Student: The target is a DUF4258 domain-containing protein from Sorangium cellulosum: MAAVLAEPLAPPAAKALILDTLANGEVTFSNHALDEMSKEDPDITEEEVFAVLRGGIVEPAEFRSGSWRYRVRAMGVYVVIAFRSEIRVKVVTAWRVRR

The starting binder is a nanobody, numbered sequentially rather than by an antibody scheme: QVQLQESGGGLVAAGGSLRLSCAASGNTKDIKTMGWYRQAPGKERELVASIILFELANYADSVKGRFTISRDNAKNTVYLAMASLKPEDTAVYYCAAADRYIVGLGVNLDKRYKYWGQGTQVTVSS

Structure prediction before any mutation:
């Protein structure tokens, strides 16, 4: 496939692309994401982030800091990602929901 | 830097088994993905199996049910247990590692692996 990724993606399309990337692609974590994850109690692990991305609900895209961002939520955790290509996802930040 | 050393290759009769090992040494703390690729003469290198840090494994369709990848994090070693070997499994098998999560069988994902072993020959005779 040679199609250019046209953002923003609606939530169902973003979810499909996230799932494709988790099955057949590349995932990276920004230093900011790793730092924010380590500040949580308990820490949010990279494995937990994969679980949230796999099973979570994608919210409508928001444009922030020069790129489209997608919030995904599950299991009391929010994860924010950006697409780097049709096969690459970067985790931008993550946090636990406080109640 | 990371160094990878394969072992366990050799000559085996069809239907037989082999167990490949790949030991990682050096600065191994950031390795997120390890995998096995193979290349037969005149063919492109192809993924056989991969495993990420928390042990999610992926397999090429041609080896599913016959090959098992596993890792021993304490020894920084990944294994490929190969059973029910066929002549078409004959190839040089390469261990590869990356400092990022690389999942599945996508074309050109091999270019995202940063470290490669020298390879070990597996020959399956009829």
């Amino acid at each position: 496939m040679a199609a250019v990724l046209a953002e923003p993606l609606a939530p169902p399309a973003a979810k499909a692309l996230i799932l494709d990337t988790l099955a057949n692609g590349e995932v990276t974590f920004s230093n900011h994401a790793l730092d924010e994850m380590s500040k949580e109690d308990p820490d949010i692990t990279e494995e937990e982030v994969f679980a949230v991305l796999r099973g979570g609900i994608v919210e409508p895209a928001e444009f922030r800091s020069g790129s489209w961002r997608y919030r995904v939520r599950a299991m009391g955790v929010y994860v924010v990602i950006a697409f780097r290509s049709e096969i690459r996802v970067k985790v931008v930040t993550a946090w636990r929901v406080r109640r | 830097q990371v160094q990878l050393q394969e072992s366990g290759g050799g000559l085996v009769a069809a239907g037989g088994s082999l167990r490949l090992s790949c030991a990682a040494s050096g600065n191994t703390k950031d390795i997120k993905t390890m995998g096995w690729y193979r290349q037969a003469p005149g063919k492109e290198r192809e993924l056989v199996a991969s495993i990420i840090l928390f042990e999610l494994a992926n397999y090429a369709d041609s080896v599913k049910g016959r090959f098992t990848i596993s890792r021993d994090n304490a020894k920084n070693t990944v294994y490929l247990a190969m059973a029910s070997l066929k002549p078409e499994d004959t190839a040089v098998y390469y261990c590869a590692a990356a400092d990022r999560y690389i999942v599945g069988l996508g074309v050109n994902l091999d270019k995202r692996y940063k470290y490669w072993g020298q390879g070990t020959q597996v020959t399956v005779s009829s």

Where do they meet?

Tutor: Every structure and outcome here is a computed prediction, not a measurement. The target site includes Leu22, Ala23, Leu34, Glu46, Glu47 and Phe50 in helices, Gly25 through Phe29 and Arg88 in strands, and Asn24 and Ile87 in loops. We compare each design with the working design, the best so far.

Student: Take threonine in place of Tyr101 in the binder's CDR3. The tyrosine packs against target Val27, Phe29, Glu46 and Phe50, hydrogen-bonds to Glu46 and pairs backbones with Val27. How does the edit rank?

Tutor: The working design is predicted to bind far more strongly. The variant has no reliable docked position, probably because threonine is too short to span that surface and reach Glu46.

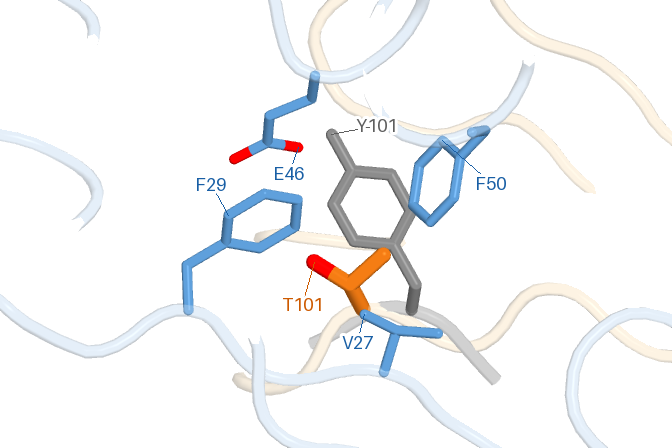
Threonine in place of Tyr101 near target Val27, Phe29, Glu46 and Phe50, with the old side chain gray, the new one orange and target residues blue. The close-ups each come from a single predicted structure, whose polar contacts are dashed; a bond that most other predictions lack is treated as absent in the text.

Student: Binder Leu105 makes a backbone hydrogen bond to target Asn24. Which way does tyrosine in its place push binding?

Tutor: Predicted binding stays about level. The bond survives, presumably because it needs no particular side chain, although neighboring Gly106 loses its own bond to Asn24. We keep leucine.

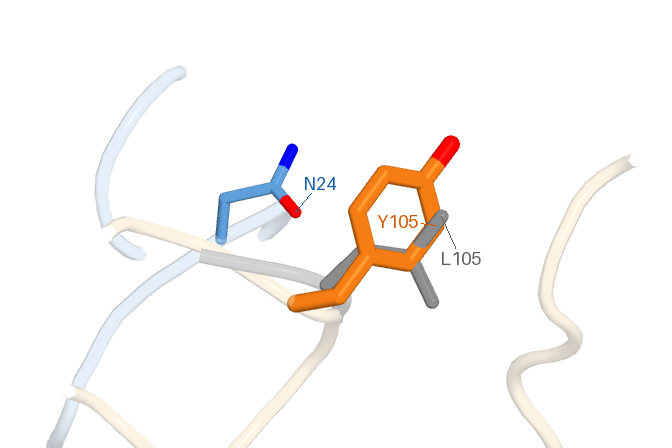
Tyrosine in place of Leu105, beside target Asn24.

Student: In CDR2, Phe54 rests against target Glu47 and Phe50. Should valine in its place be avoided?

Tutor: Yes, predicted binding drops sharply, and no convincing complex forms. A small branched side chain probably cannot cover the helix surface as the ring does.

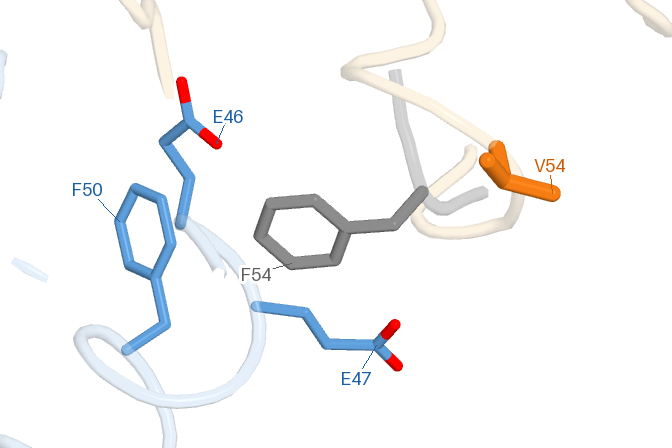
Valine in place of Phe54, near target Glu46, Glu47 and Phe50.

Student: Binder Val103 touches target Leu22 and Ala23 and pairs backbones with Gly25. How does tyrosine in its place rank?

Tutor: The working design looks far stronger in the prediction. The variant's placement is uncertain, so I can only infer that a large ring crowds a spot where the backbones must come close.

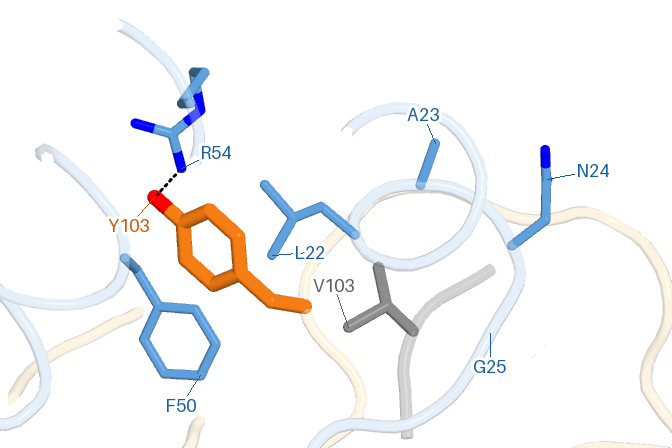
Tyrosine in place of Val103, near target Leu22, Ala23, Gly25 and Phe50.

Student: Consider tryptophan in place of Phe54 together with lysine in place of Arg100. The phenylalanine meets target Glu47 and Phe50, while the arginine touches Glu26 and Thr28 and forms a salt bridge with Glu26. Where does binding go?

Tutor: It is expected to stay put. Tryptophan keeps the ring's contacts and adds Glu46, and lysine reproduces the arginine's. Both preserve the original chemistry, which may explain the tie. Neither is carried forward.

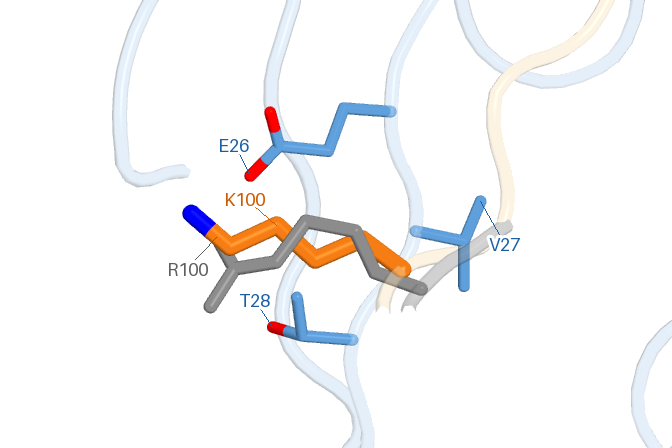
Lysine in place of Arg100, near target Glu26, Val27 and Thr28.

Student: Binder Gly106 has a backbone hydrogen bond to target Asn24. Is leucine in its place something to avoid?

Tutor: Not necessarily; it is predicted to be neutral. Leucine packs against Asn24 and Ile87 but gives up the bond, perhaps an even trade. Glycine stays.

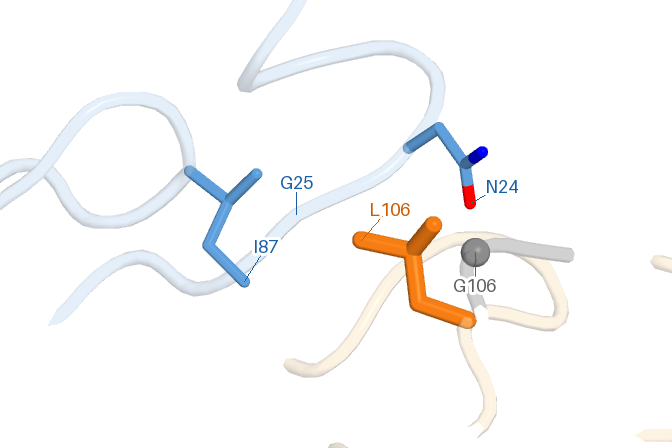
Leucine in place of Gly106, near target Asn24 and Ile87.

Student: In CDR1, Lys32 forms a salt bridge with target Glu46. How does arginine in its place compare?

Tutor: The variant is predicted to bind far more strongly and becomes the working design. It makes the same salt bridge, so the contacts alone don't explain the gain. Arginine's broad, flat guanidinium group may engage the carboxylate with better geometry.

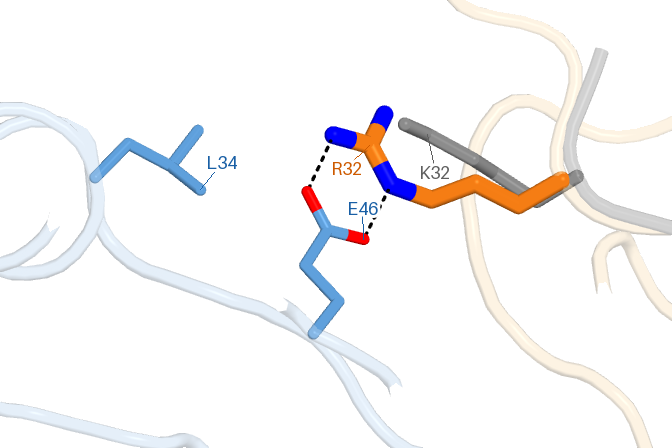
Arginine in place of Lys32, near target Leu34 and Glu46.

Student: What about methionine in place of Ile102 with valine in place of Leu109? The binder's isoleucine only grazes target Gly25, while the leucine packs against it. Which way does binding move?

Tutor: Steeply downward, in the prediction. Methionine merely brushes Gly25 and Glu26, valine makes no lasting contact, and binder residues 105 and 106 lose their bonds to Asn24. The loop may have lost a support, though either edit could be responsible.

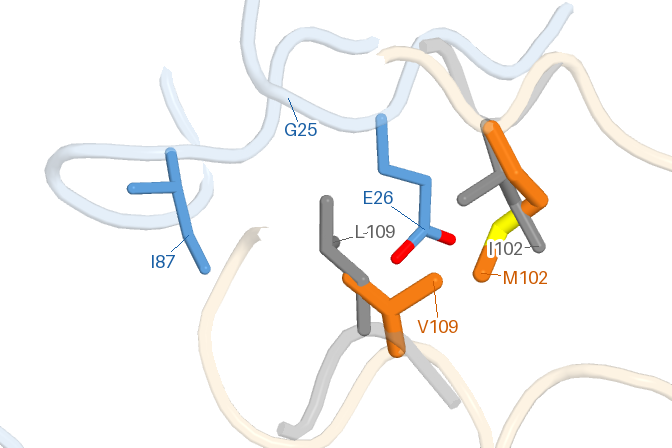
Valine in place of Leu109 and methionine in place of Ile102, near target Gly25, Glu26 and Ile87.

Student: Binder Arg100 still has its salt bridge to target Glu26 and its contact with Thr28. Should serine in its place be avoided?

Tutor: No, it improves predicted binding and joins the working design. Serine touches Glu26 and hydrogen-bonds to it, giving up Thr28. Since binder Arg112 already pairs with Glu26, a second long cation may be unnecessary, and a short hydroxyl side chain costs less to hold still.

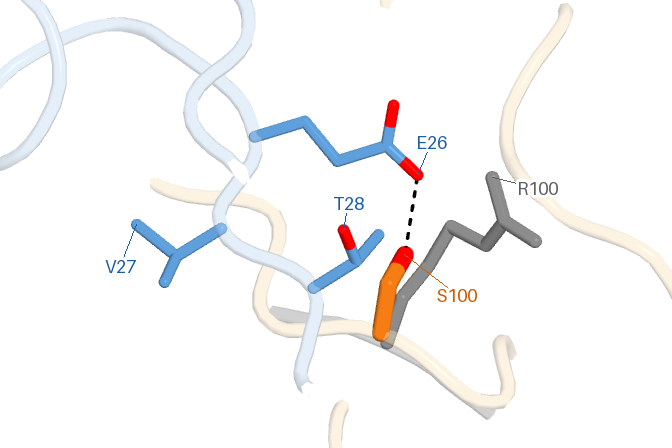
Serine in place of Arg100, near target Glu26, Val27 and Thr28.

Student: Now take tyrosine in place of Phe54 and glutamate in place of Arg112. The phenylalanine lies against target Glu47 and Phe50. The arginine packs and pairs with Glu26 but sits near the similarly charged Arg88. Which design ranks higher?

Tutor: The working design is expected to bind more strongly. Tyrosine keeps Glu47 but loses Phe50. Glutamate gains a salt bridge with Arg88 but puts negative charge beside Glu26, which binder Leu109 now touches too. The lost ring contact or the new repulsion could account for the decline.

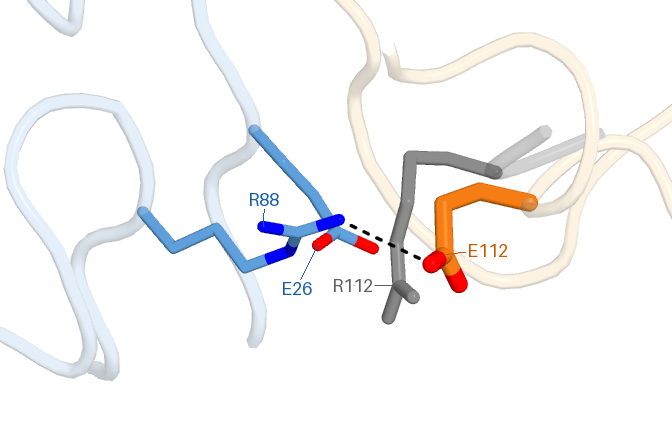
Glutamate in place of Arg112, near target Glu26 and Arg88.

Student: What about asparagine in place of Leu105 with alanine in place of Gly106? In the working design, the leucine's backbone bonds to target Asn24, which the glycine now only skims. Which direction does binding take?

Tutor: Upward, by prediction, and both edits are kept. Both residues make backbone hydrogen bonds to Asn24, and alanine packs against Ile87. Binder Ile102 gains contact with Glu26 and Arg112 with Arg88, while Val103 loses Leu22. Alanine may be small enough to allow both bonding and packing, but the credit belongs to the pair.

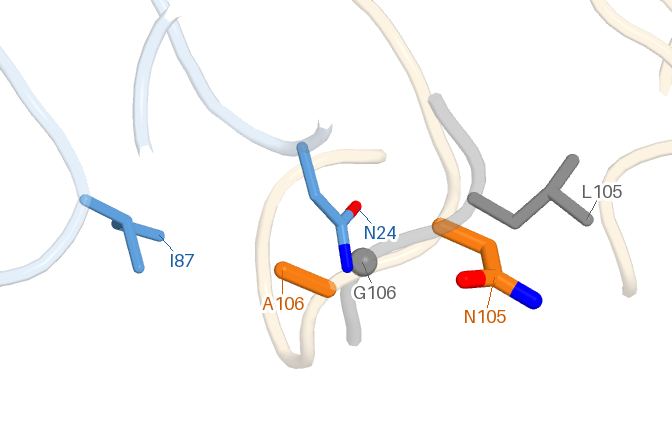
Alanine in place of Gly106 and asparagine in place of Leu105, near target Asn24 and Ile87.

Student: Binder Ile102 now rests on target Glu26, and Leu109 on Gly25 and Ile87. Should we avoid threonine in place of Ile102 combined with asparagine in place of Leu109?

Tutor: Yes, predicted binding falls a long way. Threonine hardly reaches Gly25 and Glu26, and asparagine just grazes Gly25. Binder Ala106 loses Ile87, although Tyr101 regains packing on Val27. The two smaller, polar side chains probably cannot replace the hydrophobic packing.

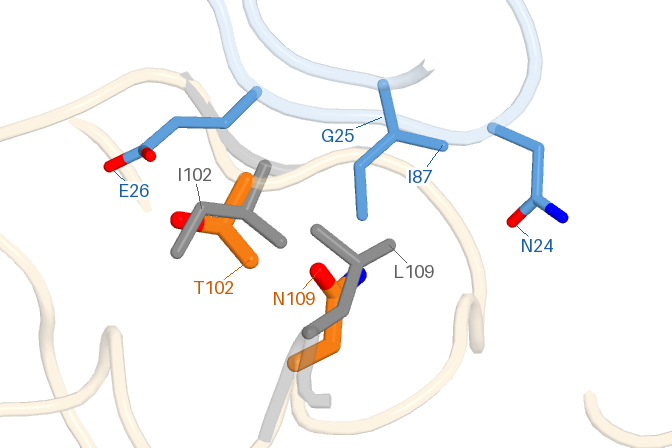
Asparagine in place of Leu109 and threonine in place of Ile102, near target Gly25, Glu26 and Ile87.

Student: Suppose asparagine in place of Leu109 comes with histidine in place of Val103. The leucine covers target Gly25 and Ile87, and the valine touches Ala23 and pairs backbones with Gly25. How does that rank?

Tutor: The working design is predicted to be far stronger. Histidine keeps the pairing, bonds to the backbone of Leu22 and touches Leu22, Ala23, Gly25 and Phe50. Yet asparagine has no stable contact, and binder Ile102 loses Glu26 while Ala106 loses Ile87. Extra contacts at one position apparently don't offset looser packing elsewhere, though histidine's own effect is unresolved.

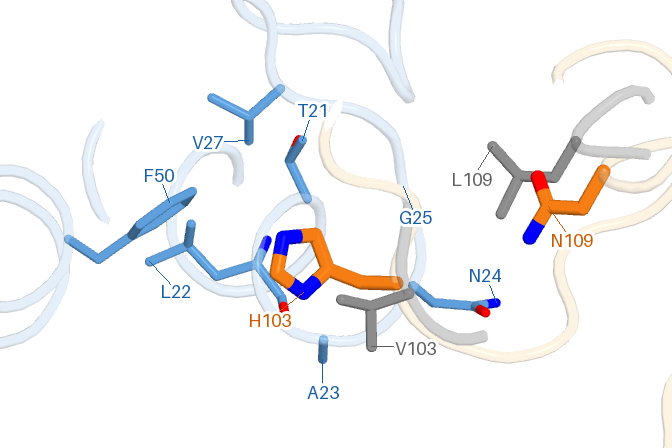
Histidine in place of Val103 and asparagine in place of Leu109, near target Leu22, Ala23, Gly25 and Phe50.

Student: Which way does binding go with glycine in place of Leu109 alone, given the leucine's contacts with target Gly25 and Ile87?

Tutor: The prediction points downward. Glycine makes no persistent contact, binder Ile102 loses Glu26, and Ala106 loses both Ile87 and its bond to Asn24. Packing gained by Tyr101 on Val27, Val103 on Leu22 and Ala106 on Gly25 doesn't compensate. This single edit suggests that leucine braces the loop against the target.

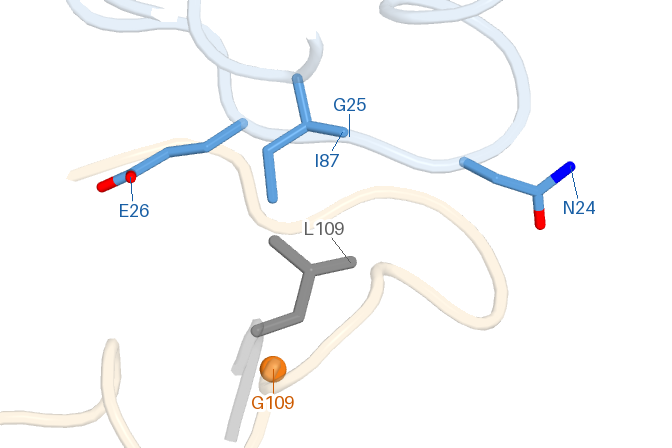
Glycine in place of Leu109, near target Asn24, Gly25, Glu26 and Ile87.

Student: Lys29 in CDR1 has no regular contact with the target. Should arginine in its place be avoided?

Tutor: Not necessarily; predicted binding is about unchanged. Arginine finds no partner either, so the swap probably has nothing to act on. We keep lysine.

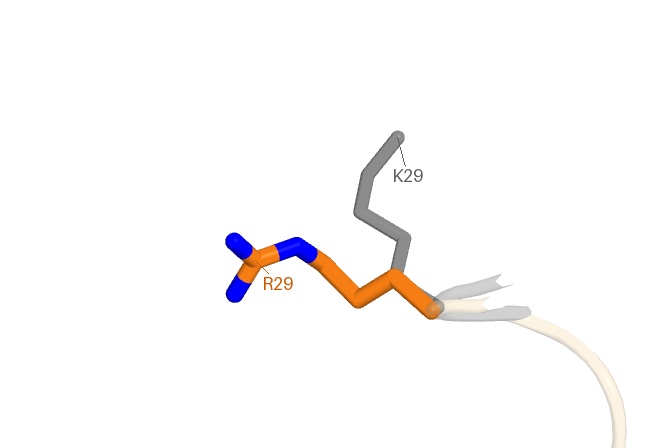
Arginine in place of Lys29, with no target residue close enough to draw.

Student: Leu53 in CDR2 also lacks a lasting target contact. How does threonine in its place rank?

Tutor: The two look equivalent in the prediction. Threonine likewise stays off the target, which likely explains the tie, although binder Arg112 stops packing against target Arg88. Leucine stays.

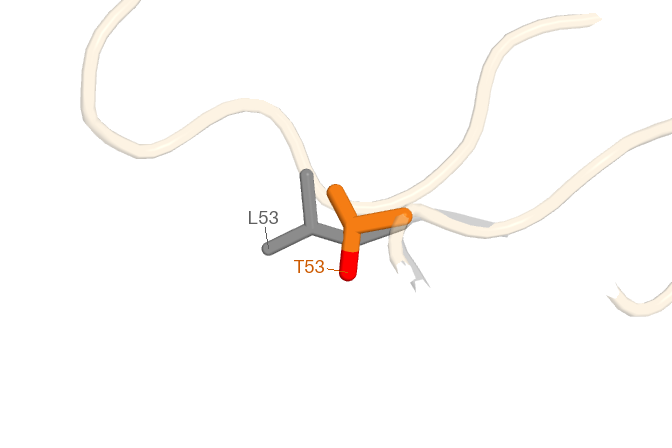
Threonine in place of Leu53, with no target residue close enough to draw.

Student: Which design is best overall?

Tutor: The one carrying Arg32, Ser100, Asn105 and Ala106. It has a confidently modelled interface and is predicted to bind far more strongly than the start. Its sequence is: QVQLQESGGGLVAAGGSLRLSCAASGNTKDIRTMGWYRQAPGKERELVASIILFELANYADSVKGRFTISRDNAKNTVYLAMASLKPEDTAVYYCAAADSYIVGNAVNLDKRYKYWGQGTQVTVSS

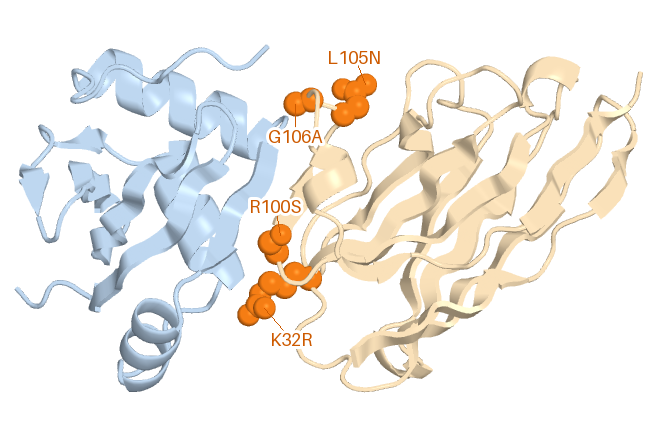
The final complex, with the target pale blue, the binder pale orange and side chains that differ from the start as orange spheres.

Student: What does this target want from a binder?

Tutor: On the target's helical side, the predictions favor large rings: binder Tyr101 against Phe29, Glu46 and Phe50, and Phe54 against Glu47 and Phe50. They prefer arginine to lysine at binder position 32, facing Glu46.

Along the target's strand, they favor backbone pairing from Tyr101 to Val27 and from a compact Val103 to Gly25. Target Glu26 is best served by a small hydrogen-bonding serine at position 100, with Ile102 and a positive Arg112 retained. Binder Asn105 and Ala106 together suit Asn24, and Leu109 supplies hydrophobic cover for Gly25 and Ile87.

They disfavor small side chains at binder positions 54 and 101, tyrosine at 103, and shortening Leu109. Glutamate at 112 and polar residues at 102 are suspect, though seen only alongside other edits. The swaps at 29 and 53, off the interface, offer no predicted gain.